# An antibody Fv against a Halolamina pyrophosphohydrolase

An aspartate in a loop of the Halolamina pyrimidine (deoxy)nucleoside triphosphate pyrophosphohydrolase faced mixed charges in the starting complex, with an arginine and another aspartate from the antibody both close by. All structures and outcomes described here were computed, and none came from a binding experiment.

Target sequence: MSRQFAVTQKAVLFGPERRLLLLENEAGVWELPGGQLHTGEQPVPGLQRAIRETTGLDASVDGPILNSAWEIDEGGAFAAVYRARSPTEQATLAGDHVRAVWLAPDEALERDLNSTQKRAIELAGDS

Starting Fv: VH: EVQLVQSGAEVKKPGASVKVSCKASGYGFDLRPIHWVRQAPGQGLEWIGGIDPLEGRIKYRRKFQGRVTMTADTSTSTVYMELSSLRSEDTAVYYCTRPFTSTDFDNNDYWGQGTLVTVSS VL: DVQVTQSPSSLSASVGDRVTITCRSSQSLGKSSSSGLFSWYLHKPGKAPQLLIYGASNRASGVPDRFSGSGSGTDFTLTISSLQPEDFATYYCLQLRRRTLTFGQGTKVEIK

Backbone model:
Amino acid sequence: MSRQFAVTQKAVLFGPERRLLLLENEAGVWELPGGQLHTGEQPVPGLQRAIRETTGLDASVDGPILNSAWEIDEGGAFAAVYRARSPTEQATLAGDHVRAVWLAPDEALERDLNSTQKRAIELAGDS
Amino acid sequence: EVQLVQSGAEVKKPGASVKVSCKASGYGFDLRPIHWVRQAPGQGLEWIGGIDPLEGRIKYRRKFQGRVTMTADTSTSTVYMELSSLRSEDTAVYYCTRPFTSTDFDNNDYWGQGTLVTVSS
Amino acid sequence: DVQVTQSPSSLSASVGDRVTITCRSSQSLGKSSSSGLFSWYLHKPGKAPQLLIYGASNRASGVPDRFSGSGSGTDFTLTISSLQPEDFATYYCLQLRRRTLTFGQGTKVEIK
């Protein structure tokens, strides 16, 4: 009777200049790079795939920062956010993303991000 | 719990203006892009425009450009839509909405209860 | 401006029927993965629109398994595998592109 969770993974992805990547989508909303975990994938390879598919970047994943979960009527949602590094800031956008910007953590926190992503940026900046 | 609560029904004469409010509330809620959508009797859903109060960006459907003004008061988490030079065909239920925005887990859509605006001579 | 053409405009069906509704956009959402900003809504008189499908194919919270969505690029489909009494309503597709919402014209699903 219990339903399963949909899993999304995001990264606070730092480039070589200590700036993190934010993506703007077609809705005009900002988000961290990432995407849904596919059945049969392990978390880190799945996150690396999602980042590559949406940005063309090859990320090194340093480790988890936080996770959060919500119950909903017939299941749930689970988010996991990781700290990650990219060797370059040269992203090639795909999908529904229209802009990529590299921002210092304080600048990123001023963008229209949800509370989970803002918390993750704060935590990643402190380490 | 995120809620969008709109101002009450309005009756207006042709040529007047109407200003509808949409107040957002909820734990951890940041005022995000809010859109206005209407449905006239016997018609489909029609987008009017949207506002992102945090980034100060506004976009109107071309049909309404020049007659619609959207504003926000971030201190009260309220957005407004004002439609001027009202005509009978502007009679509709007006909704504010925060639509699905990303793949984040906190990514539901939300709709206000609707505000009936009646334009009659 | 983007145009989204929804068909059919209305249909009559019985409880248990399979129903298919389509939308075509005049402008692609880019690559197939960008379909994440394409949604389907149910609308009944006196109520706010209810999200059924987001990202072209993902059911919203609390939406029964009989609803499914598919499509990418310019062509999108909503399927109701076995129509129930509560499913008689008007259905809309929605494309979100460049901070603009574009609704299809709607499909009224009526009791046969």

Residues are numbered sequentially along each chain, without an antibody numbering scheme. That aspartate, target D112, formed a salt bridge with heavy-chain R32 and lay near heavy-chain D52. Both antibody chains met the target's strand-loop-strand segment from E24 to W30, while CDR-H3 reached the strands carrying target T8, W70 and A77. Each step was made on the best design so far and compared with it.

## CDR-H3 and the light-chain loops

The first step combined heavy-chain L54W, F105L and D106L with light-chain S61R. Heavy-chain F105 had rested against target T8, W70, A77 and A79, whereas the other three residues only grazed the target. The variant ranked worse and was set aside. It could not be placed reliably on the target. Losing the phenyl ring may have weakened packing on the strands, but no single mutation could be blamed.

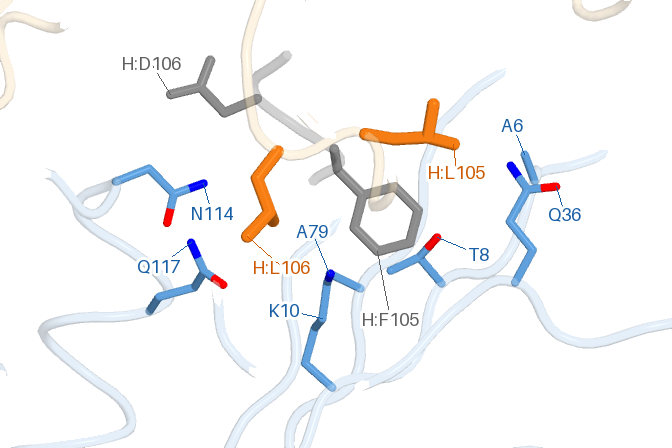
Heavy-chain F105L and D106L are laid onto the earlier pose near target T8, A79 and N114, with old side chains gray, new ones orange and target residues blue. These views use one predicted model apiece and draw its polar contacts as dashes; the text counts only contacts that most of the models share.

The second step was light-chain L37Y, at a CDR-L1 leucine that lay against target E26 and D96. It was predicted to be helpful and was carried forward. The tyrosine kept both contacts, packed against target N25 and formed a hydrogen bond with it. A ring tipped with a hydroxyl probably suited this polar patch better than a purely aliphatic side chain.

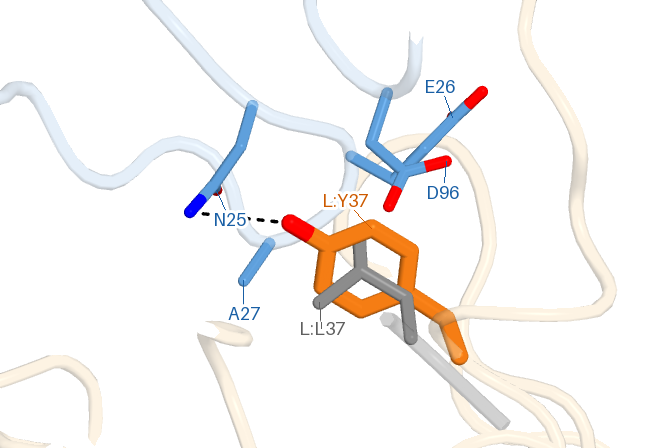
Light-chain L37Y is shown with target N25, E26, A27 and D96.

## The charged residues of CDR-H1 and CDR-H2

Heavy-chain R32Y next replaced the arginine that leaned on target V29 and paired with target D112. The design ranked far worse, and the arginine stayed. No dependable pose emerged, but tyrosine has no positive charge to offer the aspartate, which was the likely cost.

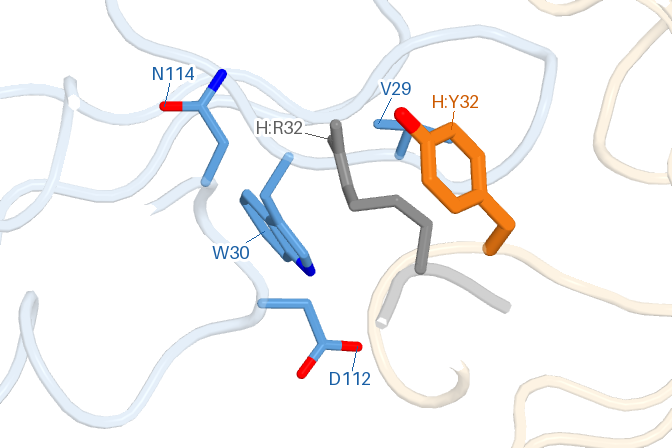
Heavy-chain R32Y is shown with target V29, W30, D112 and N114.

The fourth step joined heavy-chain D52K and E55R to light-chain K31Q and S33W. Heavy-chain D52 had sat against target D112. Heavy-chain E55 had touched target R111 and D112 and made hydrogen bonds to target W30 and the D112 backbone, while both light-chain residues merely brushed target G95. The set was predicted to be very harmful and was dropped. Its binding geometry was uncertain. An arginine at heavy-chain position 55 may have broken the glutamate's hydrogen bonds and brought like charge near target R111, although the four effects could not be separated.

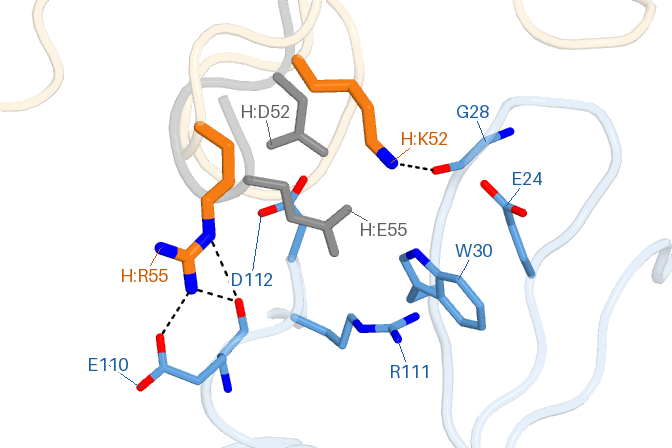
Heavy-chain E55R and D52K are shown with target E24, W30, R111 and D112.

Heavy-chain D30N then neutralized a residue that, in the best design so far, contacted target N114 and hydrogen-bonded to target S115. It ranked worse and was not adopted. The asparagine lay against target D112 instead, and heavy-chain E55 lost its contacts with target R111 and D112. The small change seemed to have disturbed the neighbouring polar network.

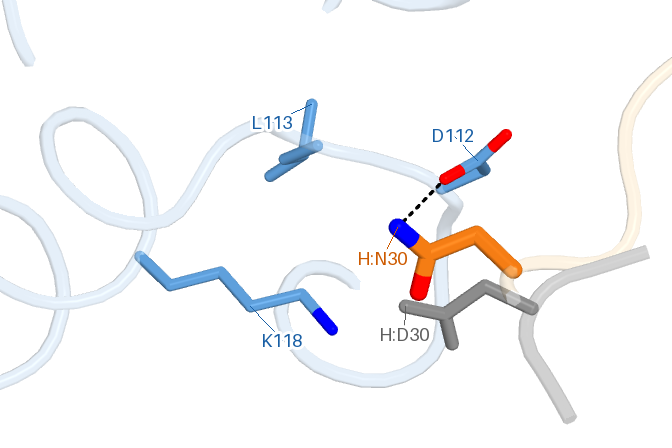
Heavy-chain D30N is shown near target D112, L113 and K118, with the old binder laid onto the new pose.

## The polar residues of CDR-H3

The sixth step, heavy-chain N108K, altered an asparagine in marginal contact with target I72 and D73. It was predicted to be harmless, ranking about the same, and the best design so far was retained. The lysine found no lasting partner, so placing a positive charge near target D73 was apparently not enough to create a salt bridge.

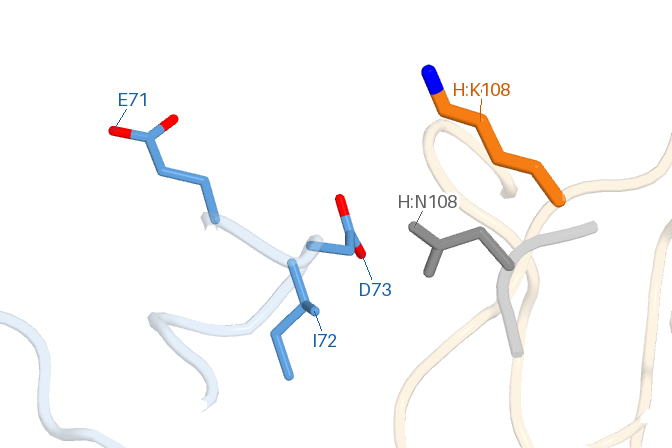
Heavy-chain N108K is shown with target E71, I72 and D73.

Heavy-chain D104W replaced an aspartate that formed a salt bridge with target K10 while lying near target E31. The mutation was predicted to destabilize the complex greatly and was discarded. The variant had no well-defined pose. A bulky, neutral indole probably fitted poorly among these charges and could not replace the ion pair.

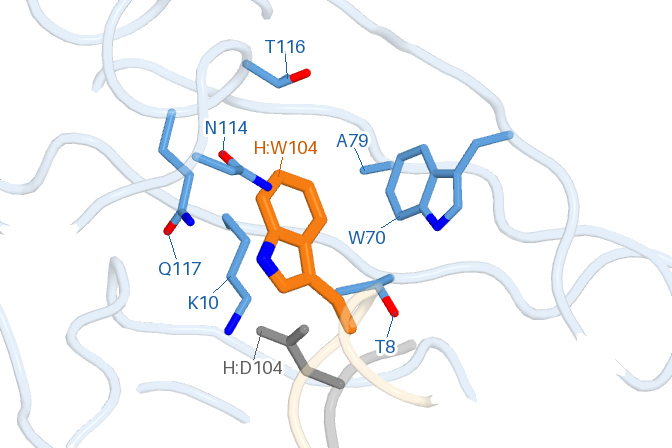
Heavy-chain D104W is shown with target K10, W70, N114 and Q117.

## Around target N25 and D112

The eighth step was light-chain Y37M, at the tyrosine that hydrogen-bonded to target N25 and covered target N25, E26 and D96. It ranked worse, so tyrosine was kept. Of those contacts, methionine preserved only the packing against N25, suggesting that a flexible chain could not stand in for the ring and its hydroxyl.

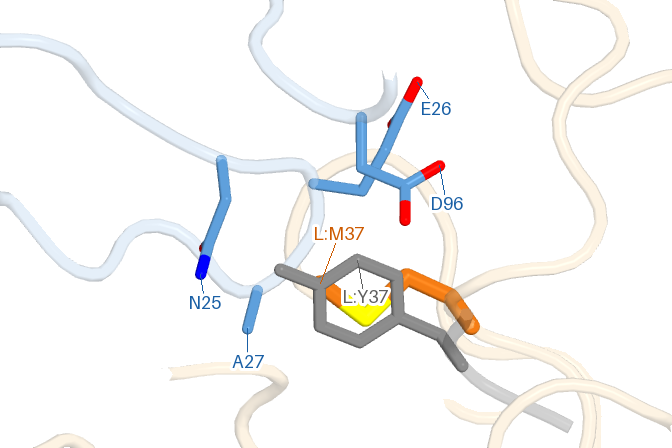
Light-chain Y37M is shown with target N25, E26, A27 and D96.

Heavy-chain L54I exchanged a CDR-H2 leucine, by then resting on target D112, for its isomer. This ranked better and became the best design so far. Isoleucine touched the same aspartate, and heavy-chain R57 lost a hydrogen bond to the backbone of target G28. The contacts did not explain the gain.

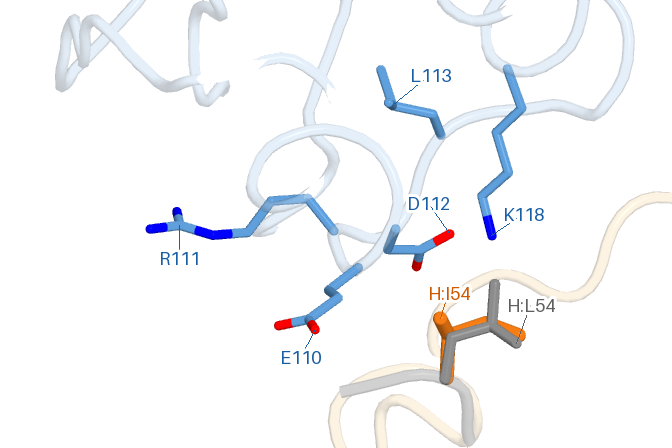
Heavy-chain L54I is shown with target R111, D112 and L113.

The tenth step, light-chain Y37I, again replaced the tyrosine lying across target N25, E26 and D96. It was predicted to be very harmful and was not kept. Isoleucine only skimmed target N25 and A27. Shorter than tyrosine and branched near the backbone, it probably lacked the reach to cover the patch, and its side chain could form no hydrogen bond.

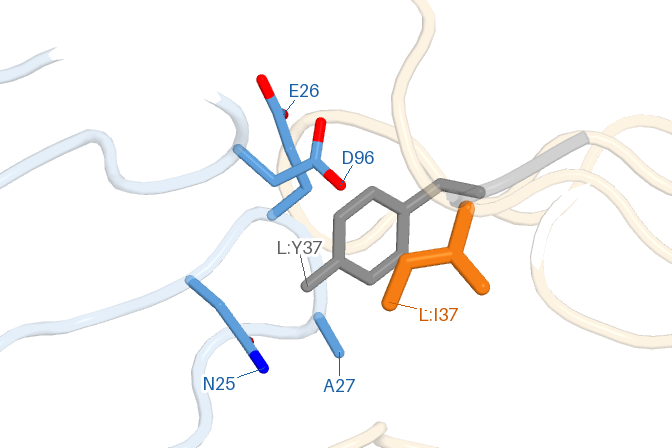
Light-chain Y37I is shown with target N25, E26, A27 and D96.

The eleventh step combined heavy-chain D30N, D52S and S102G with light-chain K31S. Of the four original residues, only heavy-chain D52 then had a steady contact, against the like-charged target D112. The variant ranked far better, and all four mutations were carried forward.

Each new residue touched the target only lightly. Elsewhere, heavy-chain R57 regained its bond to target G28, while heavy-chain D104 left target K10 and E31, packed against target N114 and made a backbone hydrogen bond to target W70. Relief of repulsion at target D112 by heavy-chain D52S was a plausible cause, but no variant isolated it. Heavy-chain D30N had ranked worse alone, so it may have been either compensated here or better suited to its new surroundings.

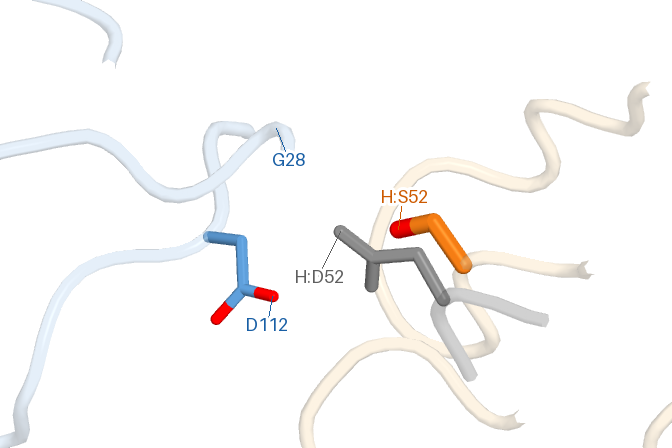
Heavy-chain D52S is shown with target G28 and D112.

Light-chain Y37L then restored the starting leucine where tyrosine contacted target N25 and E26. The reversion was predicted to destabilize the complex and was rejected. Leucine lay against target E26 and A27 but made no hydrogen bond to N25. That bond, absent with leucine, methionine and isoleucine alike, probably contributed to the preference for tyrosine.

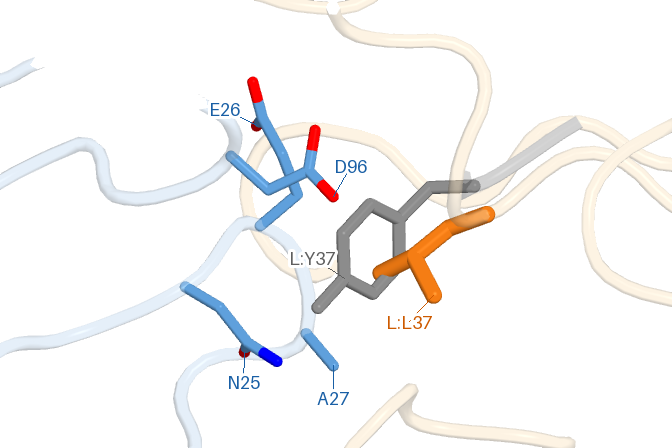
Light-chain Y37L is shown with target N25, E26, A27 and D96.

## The target segment from N25 to V29 and its neighbours

The thirteenth step made four heavy-chain mutations: R32Y, I54G, T101V and N108F. The arginine had touched target V29 and held target D112 by both side chain and backbone, and the isoleucine had also rested on D112. The threonine had contacted target V29 and made a backbone hydrogen bond to target N25, while the asparagine had bonded to target D73. The combination ranked far worse and was abandoned.

The antibody shifted on the target. Tyrosine and valine still met target V29, and phenylalanine lay against target I72 and D73, but the polar bonds of the replaced residues were gone. Glycine scarcely reached target D112, and heavy-chain E55 lost its hold there. New packing apparently did not make up for these losses, though each mutation's share was unknown.

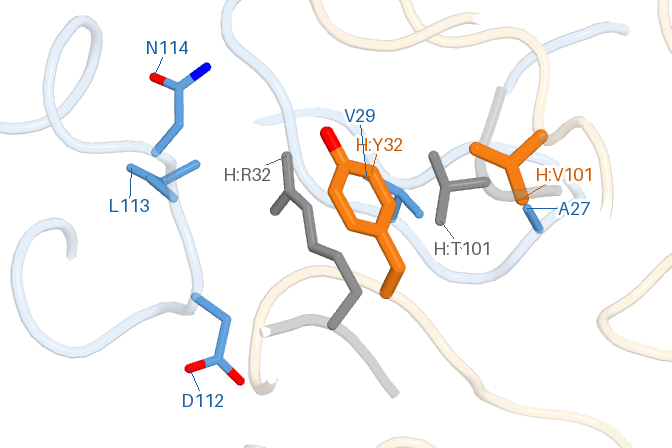
Heavy-chain T101V and R32Y are shown with target A27, V29 and D112.

Light-chain L96A shortened a CDR-L3 leucine that sat against target A27. It was predicted to be very harmful, and the leucine remained. No reliable pose was obtained. The leucine may have provided a hydrophobic seat for the target loop, or supported the antibody's own loops around it.

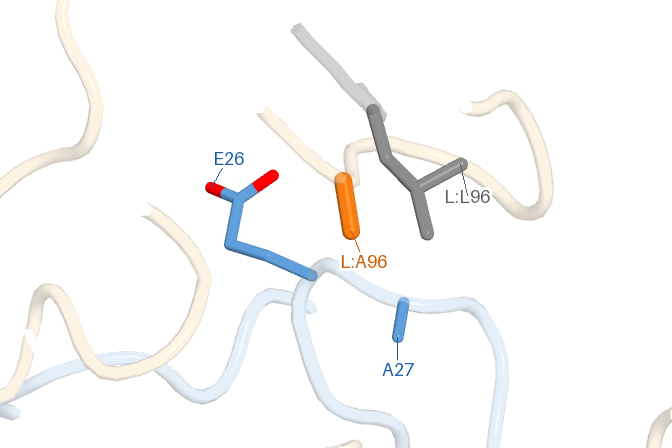
Light-chain L96A is shown with target E26 and A27.

The fifteenth step applied heavy-chain R32Y alone, again removing the arginine that spanned target V29 and D112. It ranked far worse and was not retained. Tyrosine kept the V29 contact but neither bond to D112, and heavy-chain E55 lost its hydrogen bond to that residue's backbone. This mutation was therefore sufficient for a large predicted loss in two backgrounds, most likely because the aspartate needed a positive partner.

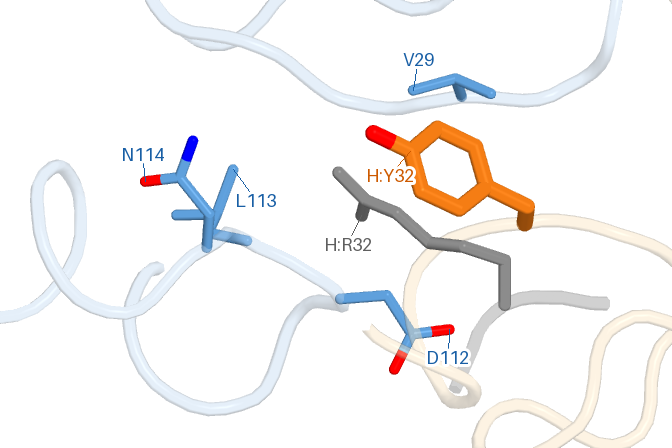
Heavy-chain R32Y is shown with target V29, D112, L113 and N114.

Heavy-chain G102T added a branched side chain where glycine had only just reached target N25. It was predicted to destabilize the complex greatly, and glycine was kept. Threonine grazed target D96, while heavy-chain T101 lost its backbone hydrogen bond to target N25 and heavy-chain R32 lost its salt bridge to target D112. The extra bulk or reduced backbone freedom may have reshaped CDR-H3 and displaced its neighbours.

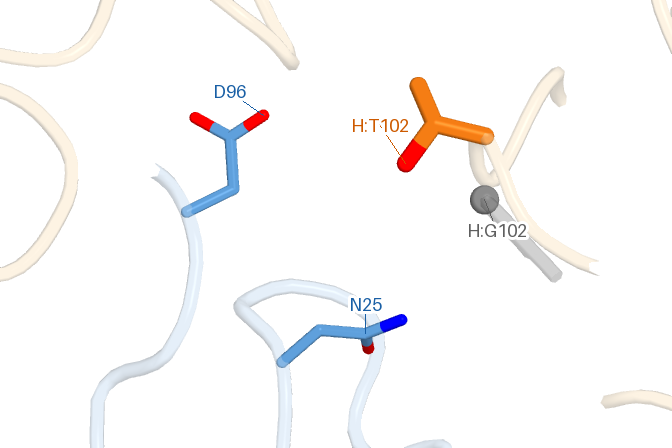
Heavy-chain G102T is shown with target N25 and D96.

## The interface as a whole

The best design overall came from the eleventh step and ranked far better than the start, with a confidently predicted interface. It carried heavy-chain D30N, D52S, L54I and S102G, together with light-chain K31S and L37Y.

Final Fv: VH: EVQLVQSGAEVKKPGASVKVSCKASGYGFNLRPIHWVRQAPGQGLEWIGGISPIEGRIKYRRKFQGRVTMTADTSTSTVYMELSSLRSEDTAVYYCTRPFTGTDFDNNDYWGQGTLVTVSS VL: DVQVTQSPSSLSASVGDRVTITCRSSQSLGSSSSSGYFSWYLHKPGKAPQLLIYGASNRASGVPDRFSGSGSGTDFTLTISSLQPEDFATYYCLQLRRRTLTFGQGTKVEIK

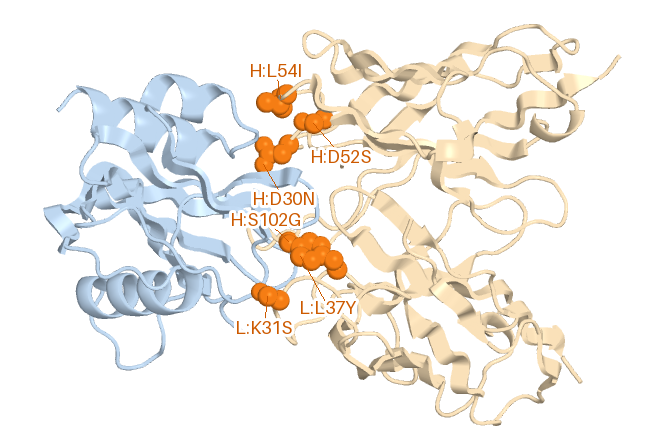
The whole final complex is shown with the target pale blue, the binder pale orange and the side chains that differ from the start as orange spheres.

The predictions favored a binder that held two target loops at once. At target D112, they favored arginine at heavy-chain position 32 and isoleucine over leucine at 54, with heavy-chain E55 supplying hydrogen bonds. At target N25 to A27, they favored a hydrogen-bonding tyrosine at light-chain position 37 and the bulk of leucine at light-chain 96. In CDR-H3, heavy-chain D104 made polar contacts and heavy-chain F105 covered the target strands. Small residues at heavy-chain positions 52 and 102 belonged to the best design, although their benefit over the starting residues, like the need for heavy-chain E55 and F105, was tested only in combination.

The predictions disfavored tyrosine in place of heavy-chain R32, aliphatic side chains at light-chain 37, truncation of light-chain L96, and added bulk at heavy-chain 102 or 104. More tentatively, they favored neutralizing the acid beside target D112 over turning both CDR-H2 acids positive.